# Editing a minibinder against a Bacteroidota DUF1573 protein

The surface covered by the binder was a patch of neighbouring strands and their loops on a DUF1573 domain-containing protein from Bacteroidota. It mixed small hydroxyl-bearing side chains, hydrophobic ones and exposed backbone. All structures and binding changes described here were predicted by computer, not measured in the lab.

Target sequence, possibly one domain of the protein: MFLAAMTIQAQDKPATPHDSIVFAATTHDYGTIVQASDGSCVFAFTNKGKAPIVLNDVKASCGCTVPEWTRTPVAPGEKGSIKVTYNTNNIGAFTKSITVNSNAVNSPLVLIIKGTVTAKQ

Starting binder, 75 residues: SLSFLRELFRSGKLTPAEAFDLAYDEAVDRGDYEEFEEVMREYFRENGLEQFLKPIDDVEDNFEEEARERAARRQ

In silico complex, binder last:
């Protein structure tokens, strides 16, 4: 009982406790995938704040990466998502960033996709 | 060396994400993840941007492969 309370009482973590947009994961690793395979993945987030979250803009580091995101306000306690599609016709190792701009106190955020595309054979 | 990035970042002309992307690309061209890490951790910590520290660690594995591929293309 008290050990759990002590964990709760350790109030300040490196990440701020008032972060309002919280992603389940901020990096997606495709591993090794074959050229022309499905390059999509989804970054799910939760609104841990007290006001609705609006994603104002989501921008990838290159045109080879196309984001689609929740366009409606996400109420406190609710979830939203950002779907990212990488162009897997580009052979080779890749690392691409996606910048998430919102009204959240911890905006902007960076999401990462990475992997290696091999030629068909 | 990536030292020129420190001056560029201090100019204030880049968003933090643009700075990350530029530094990553330059570091891959040079094959120097350690200097990328040093420069970017310094920049993000000085500016209170701790949310960008994890992405630095998360890209290390792929960095090495990208750097090898890019070096091979120059030959």
């Amino acid at each position: 009982m008290f050990l759990a309370a002590m964990t709760i009482q350790a109030q300040d973590k490196p990440a701020t406790p008032h972060d309002s947009i919280v992603f389940a994961a901020t990096t997606h690793d495709y591993g090794t995938i074959v050229q022309a395979s499905d390059g999509s993945c989804v970054f799910a987030f939760t609104n841990k704040g007290k006001a609705p979250i609006v994603l104002n803009d989501v921008k990838a580091s290159c045109g080879c990466t196309v984001p689609e995101w929740t366009r409606t306000p996400v109420a406190p306690g609710e979830k939203g998502s950002i779907k990212v599609t990488y162009n897997t016709n580009n052979i080779g190792a890749f690392t691409k960033s996606i910048t998430v701009n919102s009204n959240a106190v911890n905006s902007p955020l960076v999401l990462i996709i990475k992997g290696t595309v091999t030629a068909k054979q | 060396s990536l030292s020129f990035l420190r001056e560029l970042f201090r100019s204030g002309k880049l968003t933090p994400a643009e700075a990350f992307d530029l530094a990553y690309d330059e570091a891959v061209d040079r094959g120097d993840y350690e200097e990328f890490e040093e420069v970017m951790r310094e920049y993000f910590r000085e500016n209170g941007l701790e949310q960008f520290l994890k992405p630095i660690d998360d890209v290390e594995d792929n960095f090495e492969e990208e750097a090898r591929e890019r070096a091979a293309r120059r030959q």

The binder's second helix lay against the target's Thr95, Ser97 and Thr99, while its fourth ran from the target's Pro108 past Val110 and Ile112 to Ala93. Each trial edited the running best, initially this design. Edits always refer to binder residues.

## Trial 1: Gln51→Met + Arg73→Tyr

The predicted outcome for engagement of the target was a loss. The binder's Gln51 had hydrogen-bonded to the target's Pro108 backbone, which methionine's side chain cannot do, while Arg73 had only grazed the target's Ile91. The variant could not be placed reliably, so its contacts were unknown.

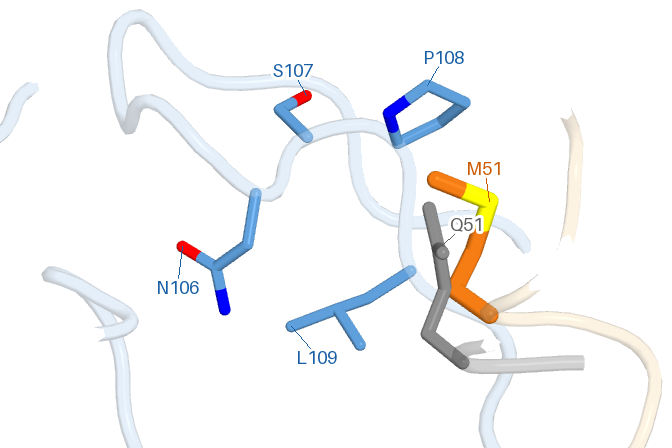
Gln51→Met near the target's Pro108 and Leu109, with the old side chain gray, the new one orange and target residues blue. These views use one predicted model apiece and draw its polar contacts as dashes; the text counts only contacts that most of the models share.

## Trial 2: Tyr24→Gln + Glu66→His

On this prediction, the pair made binding much weaker. Both original residues had hydrogen-bonded to the target's Thr95, and Glu66 had also rested against its Ala93 and Phe94. Disturbing both partners of one threonine may have been costly, but no dependable pose emerged to show it.

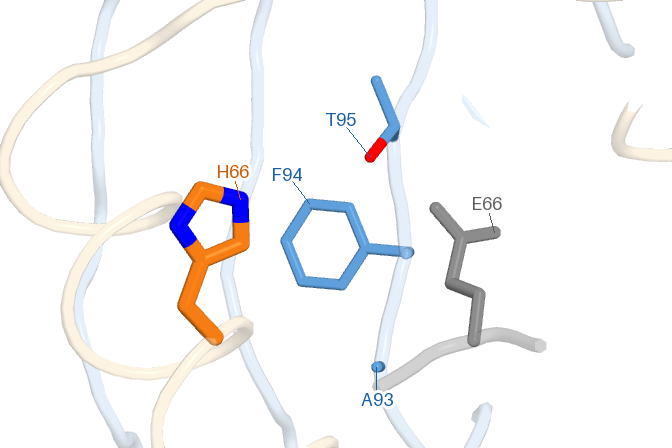
Glu66→His, laid onto the earlier pose, beside the target's Ala93, Phe94 and Thr95.

## Trial 3: Phe52→Leu + Glu65→Phe

With these edits applied, predicted binding fell sharply. Leucine shrank the side chain covering the target's Pro108 and Val110, and phenylalanine removed the carboxylate that had bonded to its Thr116. The variant's placement was too uncertain to explain the drop.

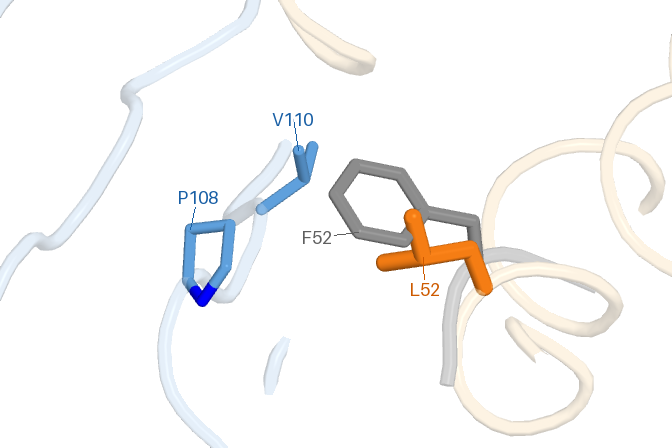
Phe52→Leu, laid onto the earlier pose, near the target's Pro108 and Val110.

## Trial 4: Ala17→Arg + Glu65→Gly

The expected effect on affinity was detrimental. The binder's small Ala17 had sat against the target's Thr99, where arginine may have lacked room, and glycine tends to destabilize helices. Both explanations remained guesses without a trustworthy pose.

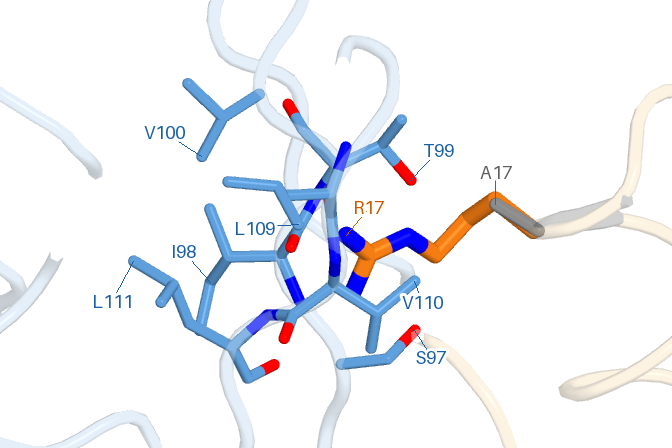
Ala17→Arg, laid onto the earlier pose, near the target's Ser97, Ile98 and Thr99.

## Trial 5: Gln51→Thr + Glu66→Gln

For this variant, modelled affinity declined. Threonine shortened the side chain that had reached the target's Pro108 backbone, and glutamine neutralized the one bonded to its Thr95. The pose was again unresolved, and the starting design remained the running best.

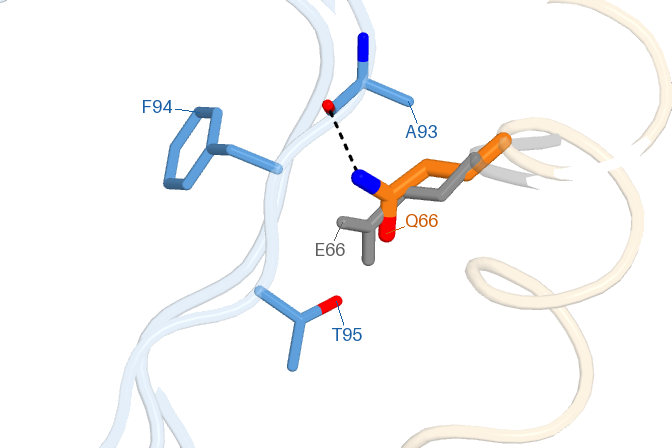
Glu66→Gln beside the target's Ala93, Phe94 and Thr95.

## Trial 6: Ser3→Ala + Phe52→Asn + Pro55→Gln

Predicted affinity improved greatly over the running best, and all three edits were carried forward. The binder's Gln55 kept proline's packing against the target's Val110 and Ile112 and added a hydrogen bond to the Val110 backbone. Removing a proline may also have steadied the fourth helix.

The binder's Asn52 only brushed the target's Val110, giving up phenylalanine's packing, and position 3 had no lasting target contact either way. The new backbone bond was a plausible contributor, but no edit was tested alone.

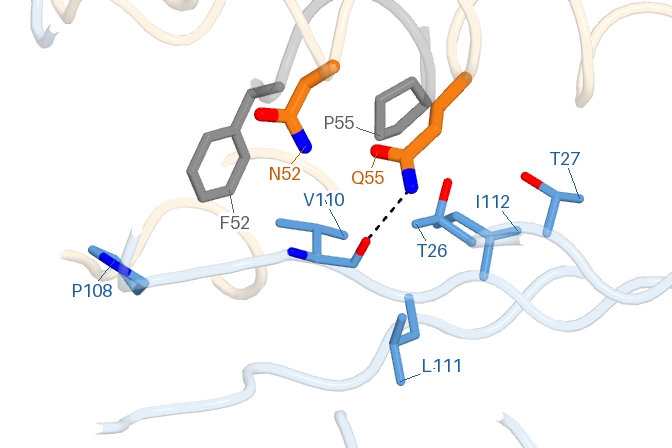
Pro55→Gln and Phe52→Asn near the target's Pro108, Val110 and Ile112.

## Trial 7: Asn47→Leu + Glu69→Gly

The computed outcome for target engagement was a loss. Position 47 stayed clear of the target. Glycine gave up Glu69's hydrogen bond to the target's Ala93 backbone, and the binder's Glu66 lost its bond to the Thr95 backbone, suggesting that this end of the helix had loosened.

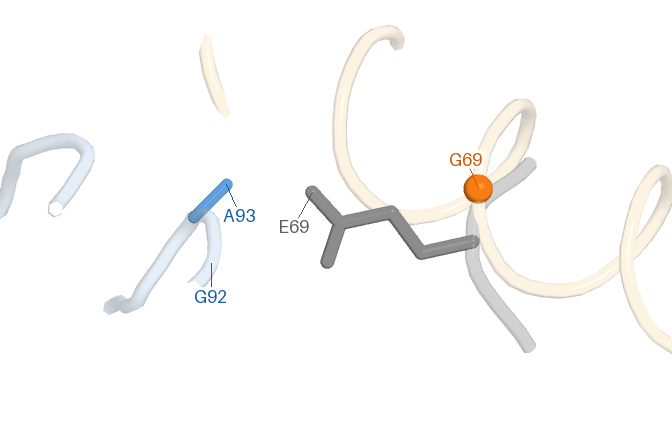
Glu69→Gly near the target's Gly92 and Ala93.

## Trial 8: Phe20→Tyr + Gln51→Thr

On this prediction, binding became weaker. The binder's Tyr20 still met the target's Ile112 but no longer its Ser97. The shorter Thr51 merely skimmed the target's Thr16 and Leu109, whereas glutamine had packed against Leu109. Either loss of packing could have mattered.

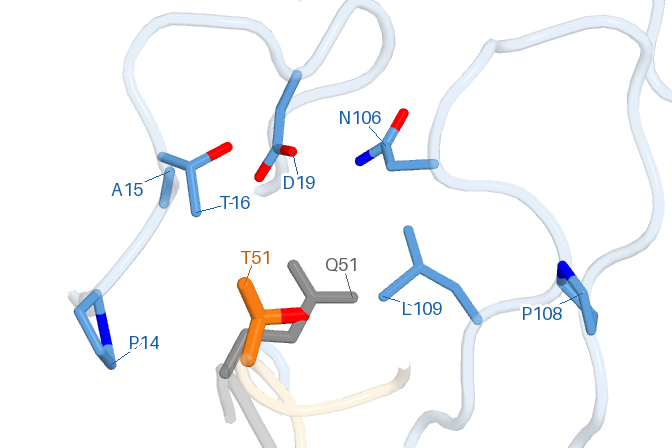
Gln51→Thr near the target's Thr16, Pro108 and Leu109.

## Trial 9: Thr15→Asp + Tyr33→Phe

With this pair applied, predicted binding went up, and the variant became the running best. The binder's Asp15 kept a hydrogen bond to the target's Thr99 but lost threonine's packing there, and position 33 remained off the interface.

Farther away, the binder's Gln51 gained hydrogen bonds to the target's Asn106 and Pro108 backbone, and Asn52 gained one to the Val110 backbone. The binder may have settled differently, since contacts at the edited positions did not explain the gain.

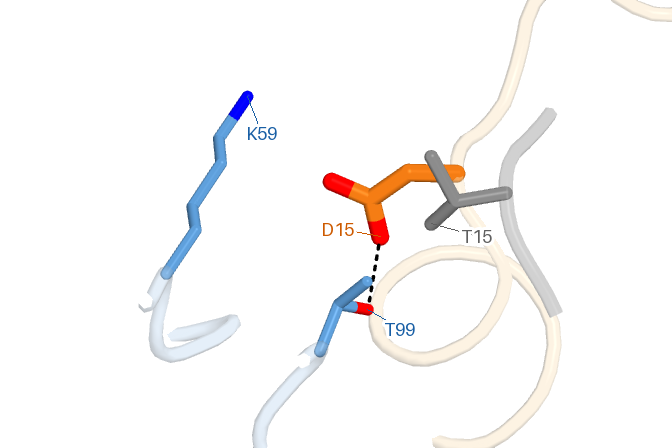
Thr15→Asp near the target's Lys59 and Thr99.

## Trial 10: Asp15→Gln + Glu65→Leu + Glu66→Val

The predicted effect on affinity was detrimental. Gln15 touched the target's Thr99 without hydrogen-bonding, Leu65 lost the bond to its Thr116, and Val66 kept only packing against its Ala93. Nonpolar side chains cannot accept hydrogen bonds from threonine hydroxyls, which probably contributed.

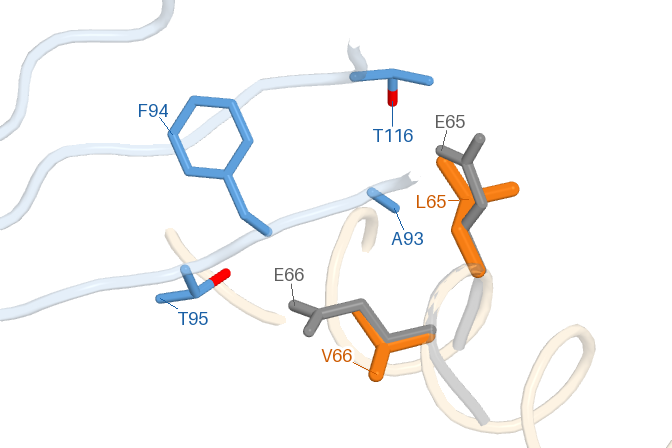
Glu66→Val and Glu65→Leu near the target's Ala93, Thr95 and Thr116.

## Trial 11: Pro16→Val + Glu66→Asp

For this variant, computed affinity declined steeply. The binder's Pro16 had rested on the target's Thr99 and Pro108, whereas valine met Val110 instead. Asp66 kept the charge but lost the hydrogen bonds to the target's Thr95. Being one carbon shorter, it probably could not reach.

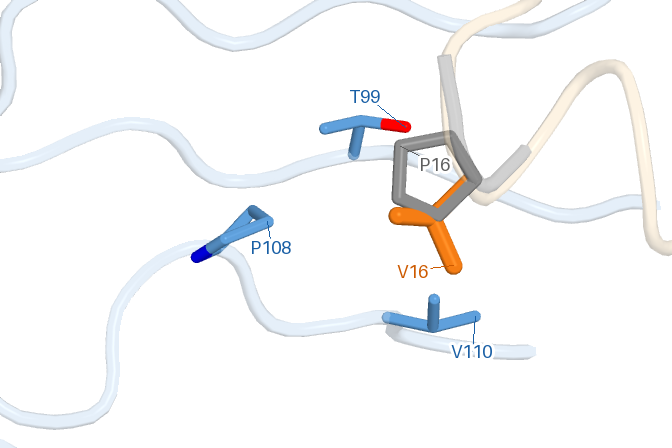
Pro16→Val near the target's Thr99, Pro108 and Val110.

## Trial 12: Asp21→Asn + Glu69→Leu

Modelled affinity diminished against the running best. The binder's Asp21 had hydrogen-bonded to the target's Ser61 and Ser97, but asparagine only leaned on Ser61. A carboxylate offers two accepting oxygens, which may have suited these serines better than an amide. Leu69 also lost hold of the target's Gly92 and Ala93.

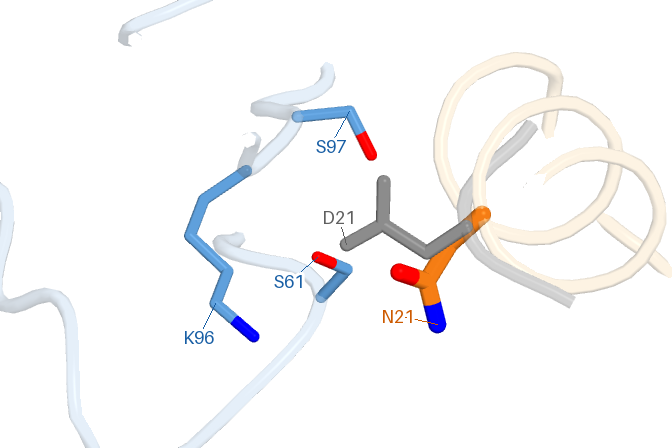
Asp21→Asn near the target's Ser61, Lys96 and Ser97.

## Trial 13: Gln51→Phe + Asn52→Met

The expected outcome for target engagement was a loss. Both new side chains lay against the target's Leu109, and methionine also against Val110, but the hydrogen bonds to its Asn106, Pro108 and Val110 disappeared. Hydrophobic contact apparently did not compensate for leaving backbone groups without these partners.

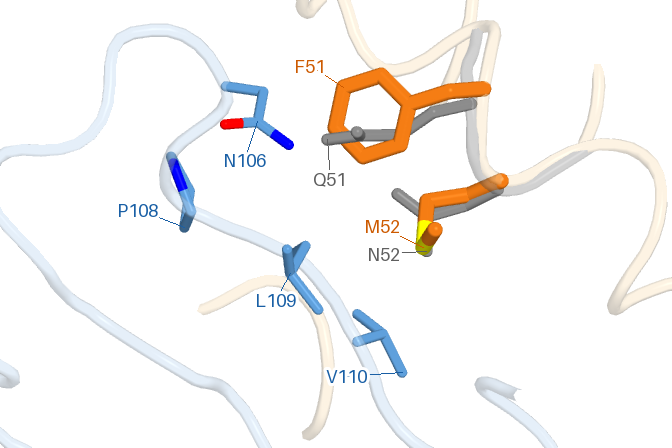
Gln51→Phe and Asn52→Met near the target's Asn106, Pro108, Leu109 and Val110.

## Trial 14: Leu53→Phe + Glu65→Arg

On this prediction, binding became stronger, and both edits joined the running best. The binder's Arg65 kept contact with the target's Ala93 but lost the Thr116 hydrogen bond, which was therefore not essential.

Phe53 made no steady target contact. However, the binder's Phe44 now met the target's Val110, and Asn52 gained a bond to the Pro108 backbone and contact with Leu109. Repacking within the binder might have caused this, though the two edits' effects could not be separated.

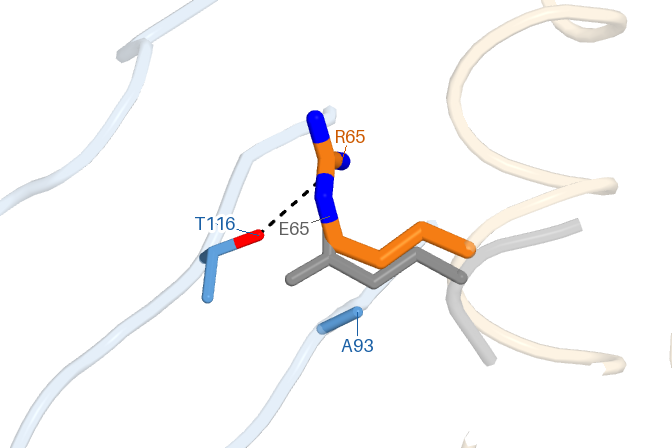
Glu65→Arg near the target's Ala93 and Thr116.

## Trial 15: Asn52→Phe + Glu69→Arg

With these edits applied, predicted binding dropped a long way. The restored Phe52 touched the target's Leu109 and Val110 but could not make asparagine's backbone bonds, and neighbouring Gln51 lost its own. Arg69 also forfeited the bond to the target's Ala93 backbone, so both ends of the helix's contact seemed to suffer.

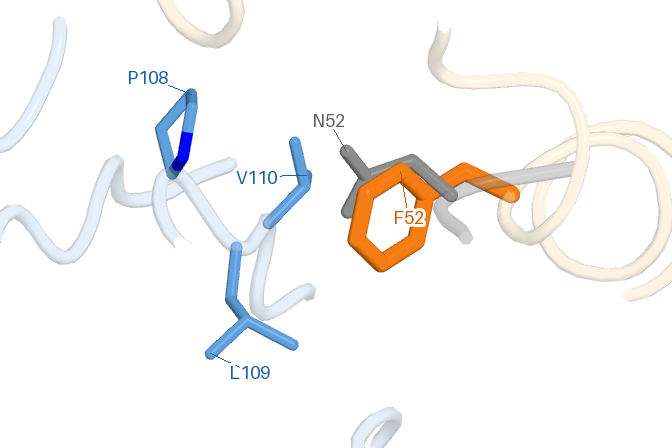
Asn52→Phe near the target's Pro108, Leu109 and Val110.

## Trial 16: Asp15→Glu + Asn52→Leu

The modelled effect on affinity was strongly detrimental. The longer Glu15 left the target's Thr99 for its Lys59 and Asn101. Leu52, though close to asparagine in shape, kept the packing without the bonds to the target's Pro108 and Val110 backbone. This again suggested that the amide mattered.

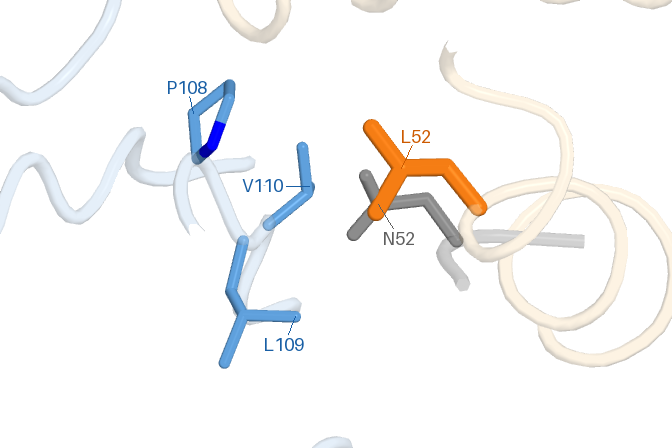
Asn52→Leu near the target's Pro108, Leu109 and Val110.

## Trial 17: Pro16→Asp + Glu69→Gln

For this variant, predicted affinity declined markedly. Asp16 replaced proline's packing on the target's Thr99 with glancing contacts, placing a charge near the nonpolar Pro108 and Val110. Gln69 lost the bond to the target's Ala93 backbone, perhaps because a neutral amide is a weaker acceptor than a carboxylate.

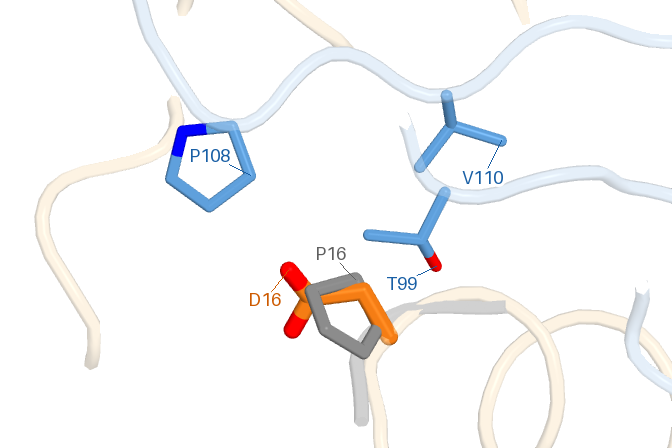
Pro16→Asp near the target's Thr99, Pro108 and Val110.

## The overall best design

The best design came from trial 14 and carried Ser3→Ala + Thr15→Asp + Tyr33→Phe + Phe52→Asn + Leu53→Phe + Pro55→Gln + Glu65→Arg. It was predicted to bind far better than the start, with a confidently modelled interface.

Final binder: SLAFLRELFRSGKLDPAEAFDLAYDEAVDRGDFEEFEEVMREYFRENGLEQNFKQIDDVEDNFEREARERAARRQ

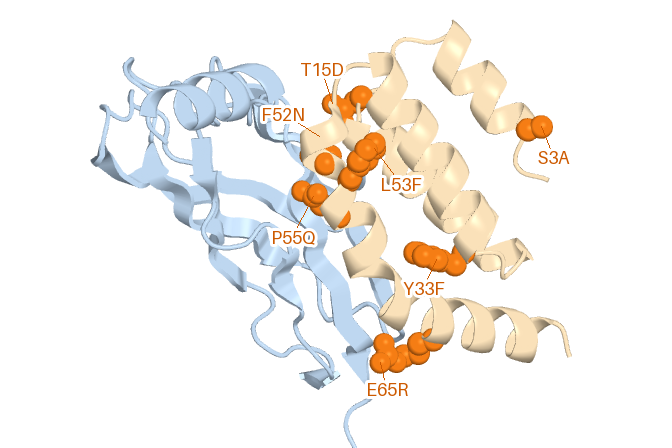
The whole final complex, with the target pale blue, the binder pale orange and side chains that differ from the start as orange spheres.

## What this target wants from a binder

Because edits came in groups, each preference is an inference. The predictions favored amides at binder positions 51, 52 and 55, hydrogen-bonding to the target's backbone at Asn106, Pro108 and Val110. Around them, the binder's Phe20, Phe44, Leu49 and Val59 supplied hydrophobic cover for the target's Pro108, Val110 and Ile112.

Along the target's hydroxyl-rich strand, the predictions favored carboxylates of matching reach on the binder: Asp15 for Thr99, Asp21 for Ser97 and nearby Ser61, Glu66 for Thr95, and Glu69 for the Ala93 backbone. They also favored keeping the binder's compact Pro16 and Ala17 against the target's Thr99, and its Tyr24 against Thr95. Binder position 65 accommodated either charge.

The changes to avoid, on these predictions, were hydrophobic replacements at binder positions 51 and 52, swapping out Pro16, and neutralizing or resizing the carboxylates at 15, 21, 66 and 69.